The starting design is a nanobody (VHH) modelled against a cytochrome c from Cytophagaceae, or possibly one domain of that protein.

Target sequence: MKTISKFIMTVALGVAAFGFEAKAEDFPADIKPLMQKYTCFACHKVDARLVGPAYKDVAKKKYSVDKIVALIAKPQPSNWPGYPPMAPMTNVPKEDAVKLAKYIISLK

Starting binder sequence: QVQLQESGGGLVQPGGSLRLSCAASGDFSSSNVVGWYRQAPGHQRELVAVKPSERYIFYTESVKGRFTISRDNARKMVYLQMNSLKPEDTAVYYCNALKLLPGTSRSDAVDYWGQGTQVTVSS

Computed backbone of the complex, before any changes:
């Protein structure tokens, strides 16, 4: 229960000045930096809901790569009733969006 | 249950500042994800800022560097500091708290919304 140094644990910890550590995600080496760069972890987890749907639930929609690329730039909140609207991510270049989309659709 | 009440809206000149407050009551805790959304006339509600933890914060691009979300868990308060306000920021601003349900790898959660507070930036 003492110091937590580098990673988000899954439980709420004491109010000490240490930060809430991110749980390490099992991402491919080329995907983790993109998820960090575009702040995807603020709203998404792989296995569970946060603000937005779990990426595994997105994969279950069976979207094409092109569809996910389009939805990153112009989200359609009606696809996810009961979730707050996602902000358009127009700052994600198409090349990076394609890599992210291929990863997302690969999830089971 | 969680109840949210916003305050601090008003009329301000371009370049000015406002601080929105959101008082939470009921079963509000540090485990709730907090956020601010806004809705301008003729537009759908849009995300402004969301703070899922002490470390992670997201801001929509149009407000980055100008707005700051924060919270005070002891007082059950959520804040939005808005600086360098522009006419495009005119909207009703809504406080949001999200309660994730235990064991959910599914879409199970409860959103709580305040009534909104009007922010008007004169043109």
């Amino acid at each position: 229960m003492k110091t937590i140094s580098k990673f988000i644990m899954t439980v709420a910890l004491g109010v000490a000045a240490f930060g809430f550590e991110a749980k390490a995600e099992d991402f491919p080496a080329d995907i983790k930096p993109l998820m960090q760069k575009y702040t995807c972890f603020a709203c998404h987890k792989v296995d569970a809901r946060l603000v937005g749907p779990a990426y595994k639930d997105v994969a279950k929609k069976k979207y094409s790569v092109d569809k996910i690329v389009a939805l990153i730039a112009k989200p359609q909140p009606s696809n996810w009733p009961g979730y707050p609207p996602m902000a358009p991510m127009t700052n994600v270049p198409k090349e990076d969006a394609v890599k992210l989309a291929k990863y997302i659709i690969s999830l089971k | 249950q969680v109840q949210l009440q916003e305050s601090g809206g008003g009329l301000v000149q371009p370049g000015g500042s406002l601080r929105l407050s959101c008082a939470a009551s009921g079963d509000f805790s540090s485990s709730n994800v907090v956020g601010w959304y806004r809705q301008a006339p003729g537009h759908q509600r849009e995300l402004v800022a969301v703070k899922p933890s002490e470390r992670y914060i997201f801001y929509t691009e149009s407000v980055k560097g100008r707005f700051t979300i924060s919270r005070d868990n002891a007082r059950k308060m959520v804040y939005l500091q808005m600086n360098s306000l522009k006419p495009e920021d005119t909207a009703v601003y809504y406080c949001n708290a999200l309660k994730l349900l235990p064991g959910t790898s599914r879409s199970d959660a409860v959103d709580y919304w305040g009534q909104g507070t009007q922010v008007t930036v004169s043109s």

Residues are numbered sequentially along each chain, with no antibody numbering scheme. All structures and outcomes here are model predictions, and none has been checked by experiment.

The binder uses both its framework and its loops to meet a surface made mostly of target loops. From the framework, Y37 lies against target P84 and P85, L47 against A87, and E61 against N91. In CDR2, P52 rests on the helical target residue A42, Y56 on A22, and F58 on A87 and M89. In CDR3, L98, L100 and A109 meet target V51, L50 and R49, respectively. Each step makes a mutation in the parent, meaning the best design so far, and is judged against that parent.

With F58W, affinity for the target will probably decrease. The parent's phenylalanine sits against target A87 and M89, a nonpolar patch that suits a flat ring. Tryptophan keeps the aromatic character but adds bulk, and the variant has no reliable docked arrangement. The larger ring may not fit, and F58 stays.

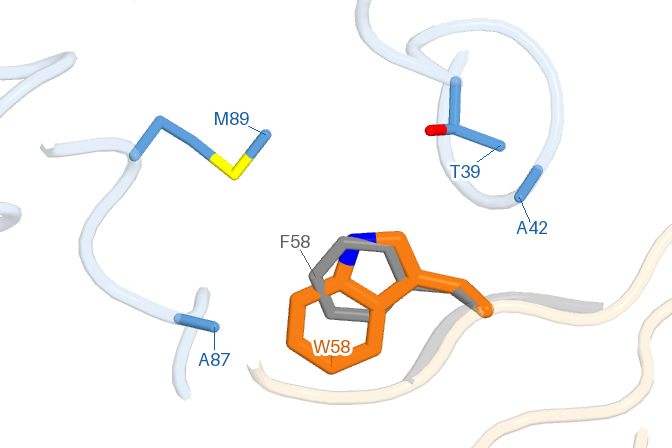
F58W laid onto the parent's pose near target T39, A42, A87 and M89, with the old side chain gray, the new one orange and the target's residues blue. Only one of the repeated predictions is pictured each time, with dashes for its possible hydrogen bonds; the description keeps to bonds found in a majority of the models.

The flag on P52V is a predicted loss of affinity. Proline touches target A42 and also restrains the CDR2 backbone. Valine is similarly small and nonpolar, yet the model cannot place this variant with confidence. One reading is that it gives up the restraint without reaching anything new. The mutation is set aside.

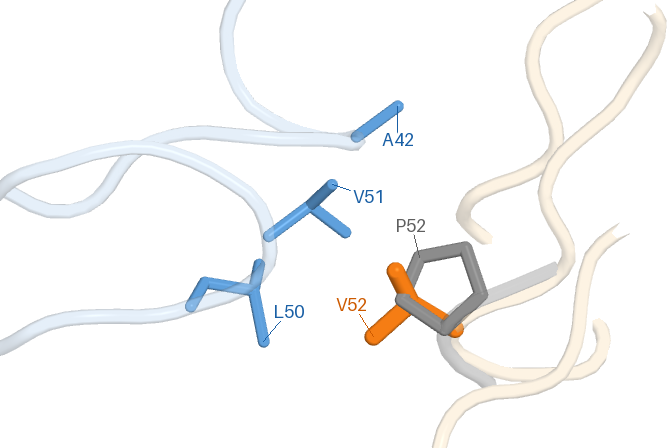
P52V laid onto the parent's pose, with target A42, L50 and V51.

Introduced into the binder, I57Y leaves the predicted affinity about the same. I57, in CDR2, only grazes target T39, so there is little contact to lose. The tyrosine variant has no dependable pose, which prevents us from saying what its ring does. The parent is retained.

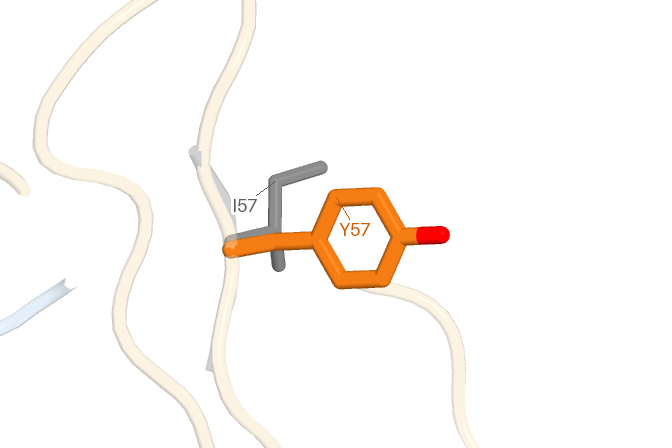
I57Y, with no target residue close enough to be drawn.

The Y56R variant is predicted to bind the target better. Tyrosine lay against target A22, whereas arginine just brushes F41. Elsewhere, framework W113 comes to rest on target P84, a favorable pairing of an aromatic ring with a proline. The arginine's own contact is too light to explain the gain, so the benefit may lie in how the whole binder settles. Y56R enters the parent.

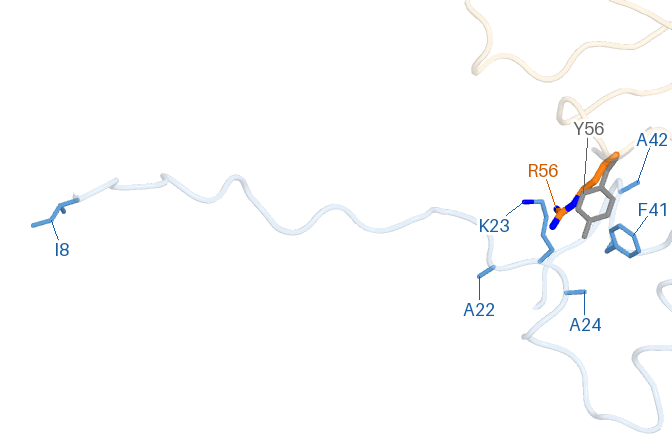
Y56R among target residues including A22, F41 and A42.

Consider V50Y. Relative to the parent, the computed affinity is sharply lowered. Binder V50, in CDR2, is in light contact with target C43 and V51, and with tyrosine there the model finds no convincing complex. A light contact need not mean spare room: the space may take a valine but not a large ring. Valine stays.

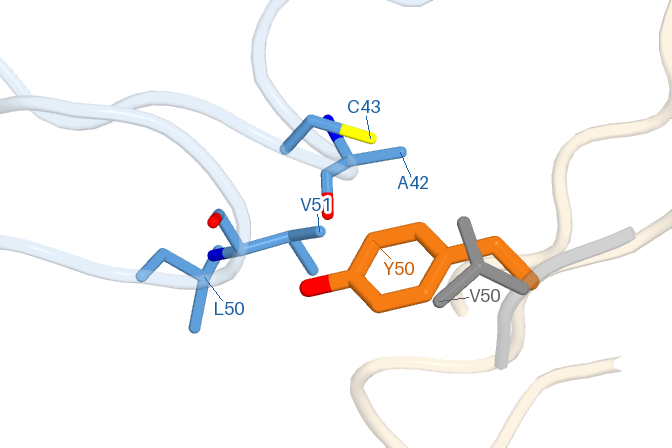
V50Y laid onto the parent's pose, with target A42, C43, L50 and V51.

In the event of F58E, affinity will probably fall a long way. The ring that covers target A87 and M89 gives way to a carboxylate, and no trustworthy pose remains. Those target side chains cannot pair with a charge, so the likely cost is lost nonpolar packing together with stripping water from an acid. The mutation is dropped.

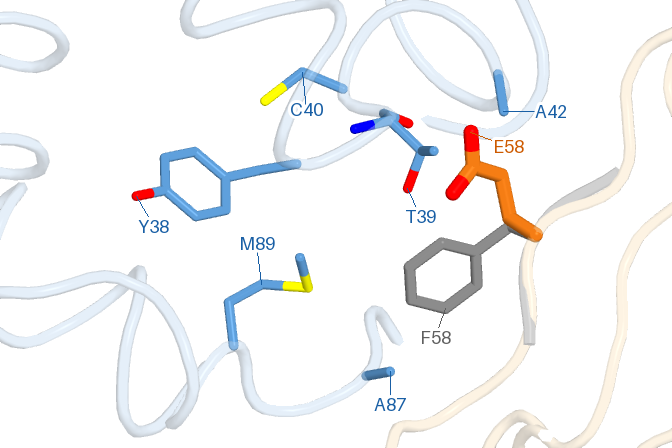
F58E laid onto the parent's pose, with target residues including T39, A42, A87 and M89.

R56F is flagged for a large predicted loss of affinity. Since the binder's arginine lies at the edge of target F41, one might expect a phenylalanine to pair with that ring. Instead, the variant cannot be docked reliably. Both aromatic residues seen at position 56 fare worse than arginine, which suggests that a ring is a poor match here. R56 remains.

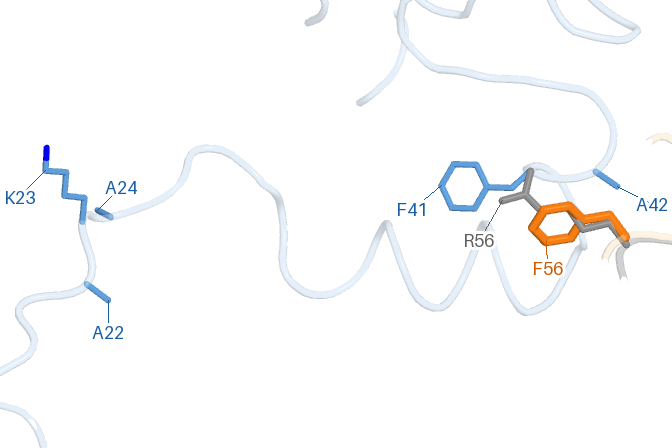
R56F, with target A22, K23, A24, F41 and A42.

Once A109Y is introduced, the predicted affinity is compromised. Locally the mutation looks attractive. Alanine simply touches target R49, while tyrosine packs against R49 and G82 and hydrogen bonds to R49 and to the backbone of G82 and Y83.

The price appears elsewhere. Binder R106 loses its backbone hydrogen bond with target R49 and its salt bridge with target D57, and binder W113 leaves P84. The large side chain seems to gain its contacts by displacing other parts of the binder, which is why a mutation must be judged over the whole interface. Alanine is kept.

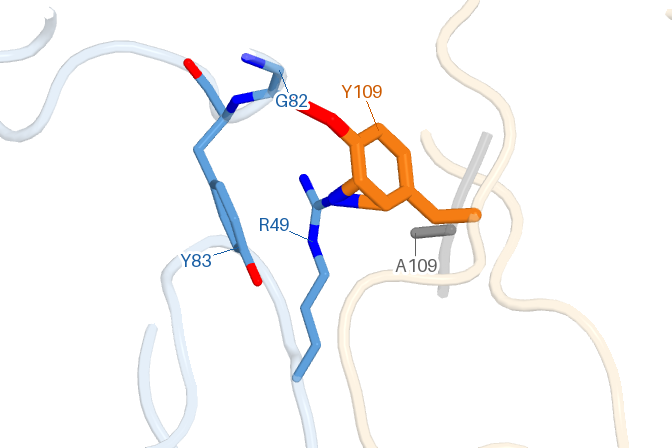
A109Y, with target R49, G82 and Y83.

The R56Q variant is expected to bind the target less well. Glutamine skims target F41 just as arginine does, so the contacts do not explain the difference. Arginine's charge or reach may matter, an inference that also fits the tyrosine and phenylalanine results, although no salt bridge supports it. The parent is unchanged.

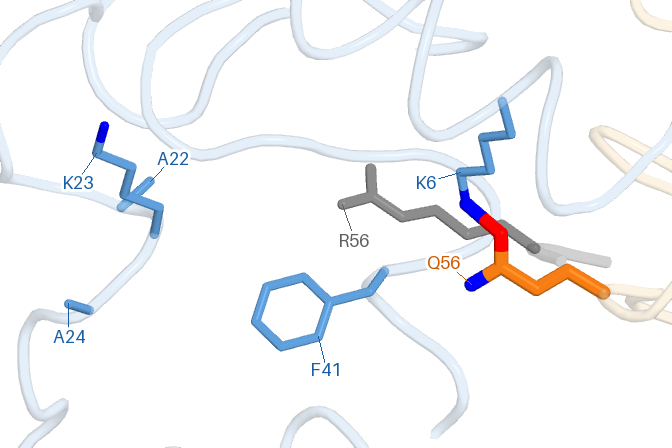
R56Q, with target residues including A22, K23 and F41.

Now consider L98A, for which the modelled affinity is greatly lowered. In this parent, L98 of CDR3 makes only glancing contact with target R49, L50 and V51. Cutting it back to a methyl group nevertheless leaves the binder without a well-defined pose. The leucine may fill space beside this nonpolar stretch, or support the shape of CDR3, more than its light contacts suggest. It stays.

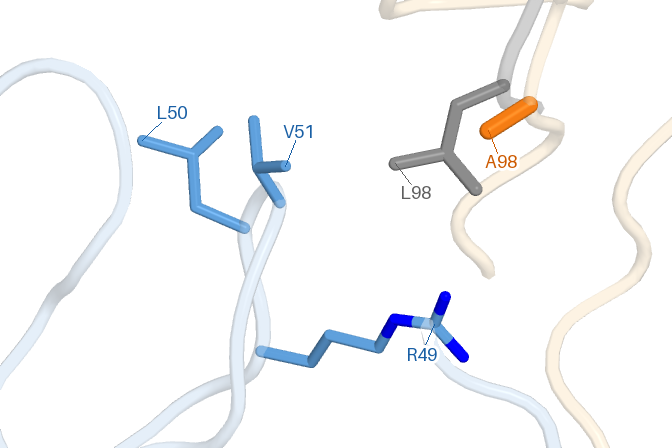
L98A, with target R49, L50 and V51.

With R106W, affinity will probably drop steeply. The parent's arginine, in CDR3, lies against target K56 and D57, forms a salt bridge with D57, and makes a backbone-to-backbone hydrogen bond with R49. It also sits near the like charge of target K60. Tryptophan would remove that repulsion, but it cannot form the salt bridge, and the variant has no credible pose. A flexible, charged side chain seems better suited to this charged surface, and R106 is retained.

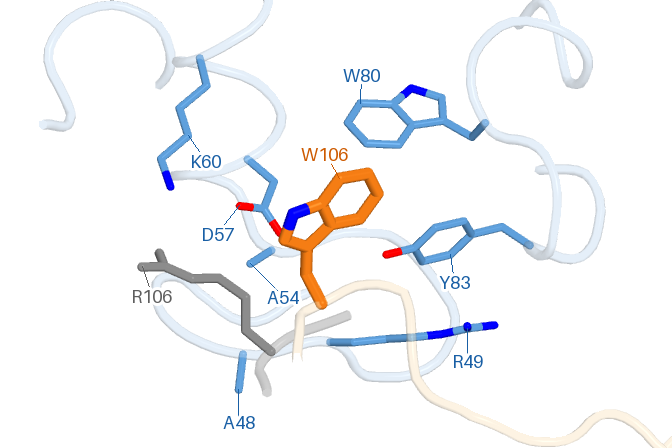
R106W laid onto the parent's pose, with target residues including R49, D57 and K60.

The flag on P52R is a large predicted gain in affinity. Where proline touched only target A42, arginine packs against both A42 and L50 and hydrogen bonds to the backbone of F41. Binder R56 now also rests on A42.

Arginine offers a long aliphatic stem for packing and a tip that donates hydrogen bonds, neither of which valine could supply. These advantages apparently outweigh the nearby positive charge of target K45. P52R joins Y56R in the parent.

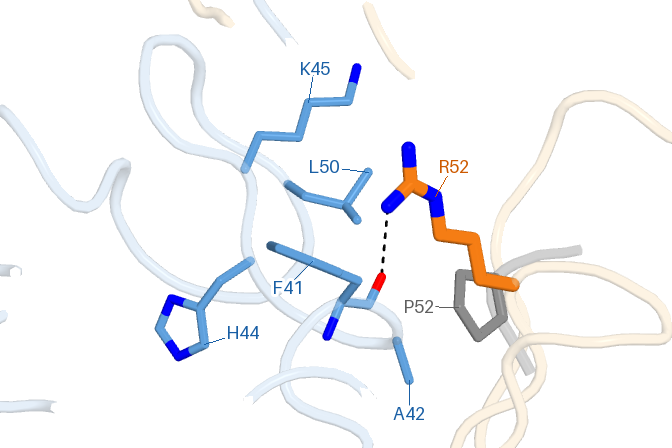
P52R, with the old binder laid onto the new pose and target F41, A42, H44, K45 and L50 drawn.

When L101Y is introduced, the predicted affinity is essentially conserved. Neither leucine nor tyrosine at this CDR3 position keeps a lasting contact with the target. Nearby, target L50 changes partners, losing binder L100 and gaining V33 of CDR1, and the exchange may roughly cancel out. The mutation is not carried forward.

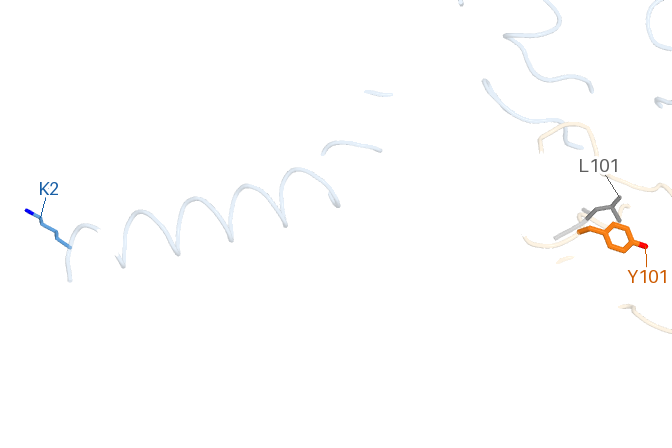
L101Y, with target K2.

The F58V variant is predicted to bind the target worse. Valine touches target T39 instead of A87 and M89, and binder E61 loses a hydrogen bond to target N91. Binder V33 gains contact with L50, but that does not make up the difference. Nonpolar character alone seems insufficient here, as valine is probably too short to span the patch. F58 is kept.

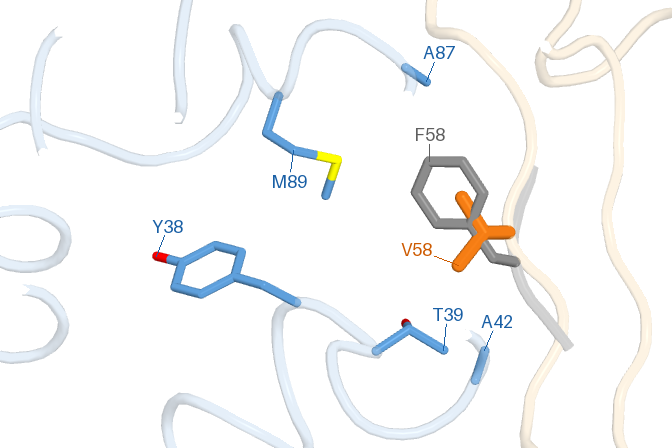
F58V, with target Y38, T39, A42, A87 and M89.

Consider F58W again, now in the parent carrying R52 and R56. The computed affinity is sharply lowered. This time there is a pose to inspect: tryptophan touches target T39 and A87 but leaves M89. Binder V33, V50 and R52 gain contacts with target L50, A42 and K45, respectively, while Y37 loses P85, L47 loses A87, and R56 loses A42.

The bulkier ring appears to shift the binder and loosen the framework's hold. With larger, smaller and charged replacements all faring worse, phenylalanine looks like the closest fit, and it stays.

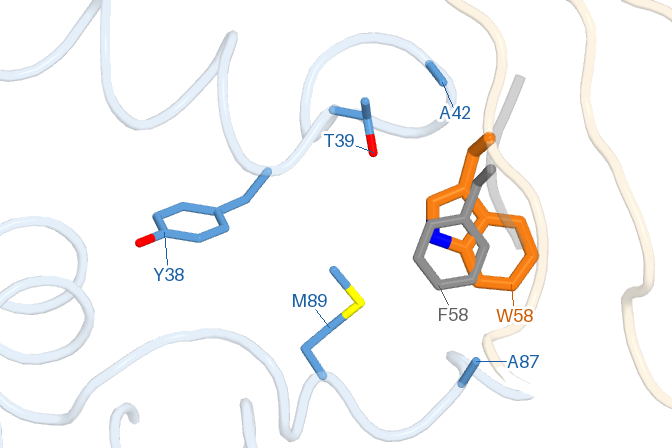
F58W in the later parent, with target Y38, T39, A42, A87 and M89.

In the event of D111L, affinity for the target will probably increase. The aspartate in CDR3 forms a salt bridge with target R49 and lies against P84. Leucine gives up the salt bridge and keeps the P84 contact. A plausible explanation is that a nonpolar side chain suits the proline ring better, while the ion pair is worth little once the cost of removing water is paid. D111L is carried forward.

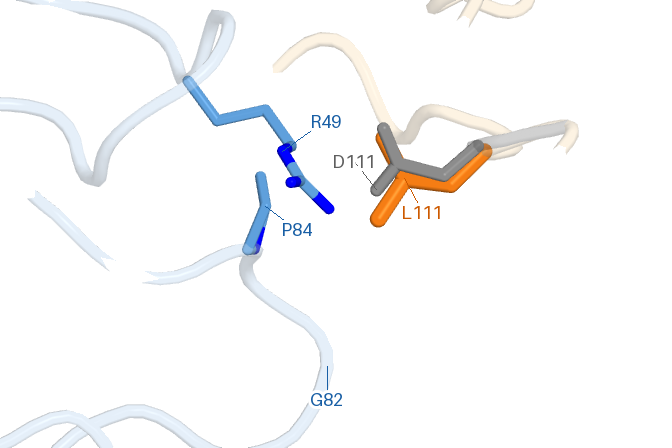
D111L, with target R49, G82 and P84.

The best design overall combines P52R, Y56R and D111L. It is predicted to bind far better than the starting design, and its interface is modelled with confidence.

Final binder sequence: QVQLQESGGGLVQPGGSLRLSCAASGDFSSSNVVGWYRQAPGHQRELVAVKRSERRIFYTESVKGRFTISRDNARKMVYLQMNSLKPEDTAVYYCNALKLLPGTSRSDAVLYWGQGTQVTVSS

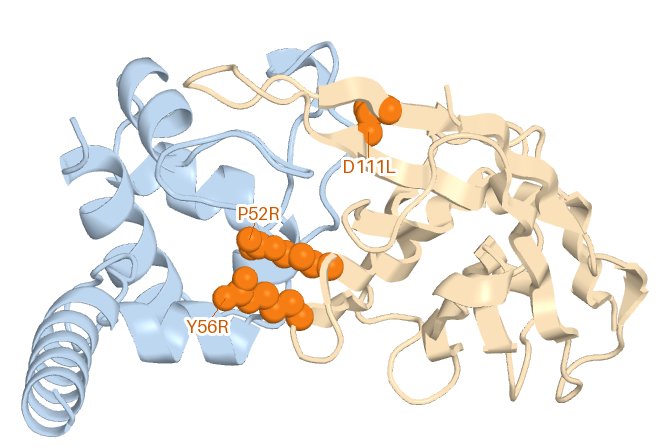
The final complex, with the target pale blue, the binder pale orange and the side chains that differ from the start shown as orange spheres.

For this target, the predictions favor nonpolar coverage of its loops. Binder Y37, L111 and W113 gather around target P84, with Y37 also reaching P85. L47 meets A87, and F58 spans A87 and M89, with E61 hydrogen bonding to N91 beside them. Binder V33, L98 and L100 cover the target's L50–V51 stretch, and binder V50 rests on C43.

Arginine is favored at three binder positions. R52 hydrogen bonds to the target's F41 backbone, R56 lies against F41 and A42, and R106 holds the R49 backbone through its own main chain. Its salt bridge to D57 is not among the final contacts.

The predictions disfavor large aromatic rings at binder positions 50, 56, 106 and 109, trimming L98 to alanine, and making F58 larger, smaller or acidic. Tyrosine at 57 or 101 brings no predicted benefit. Above all, they favor side chains that suit their patch while leaving the neighboring contacts in place, even when that means passing up a hydrogen bond or a salt bridge.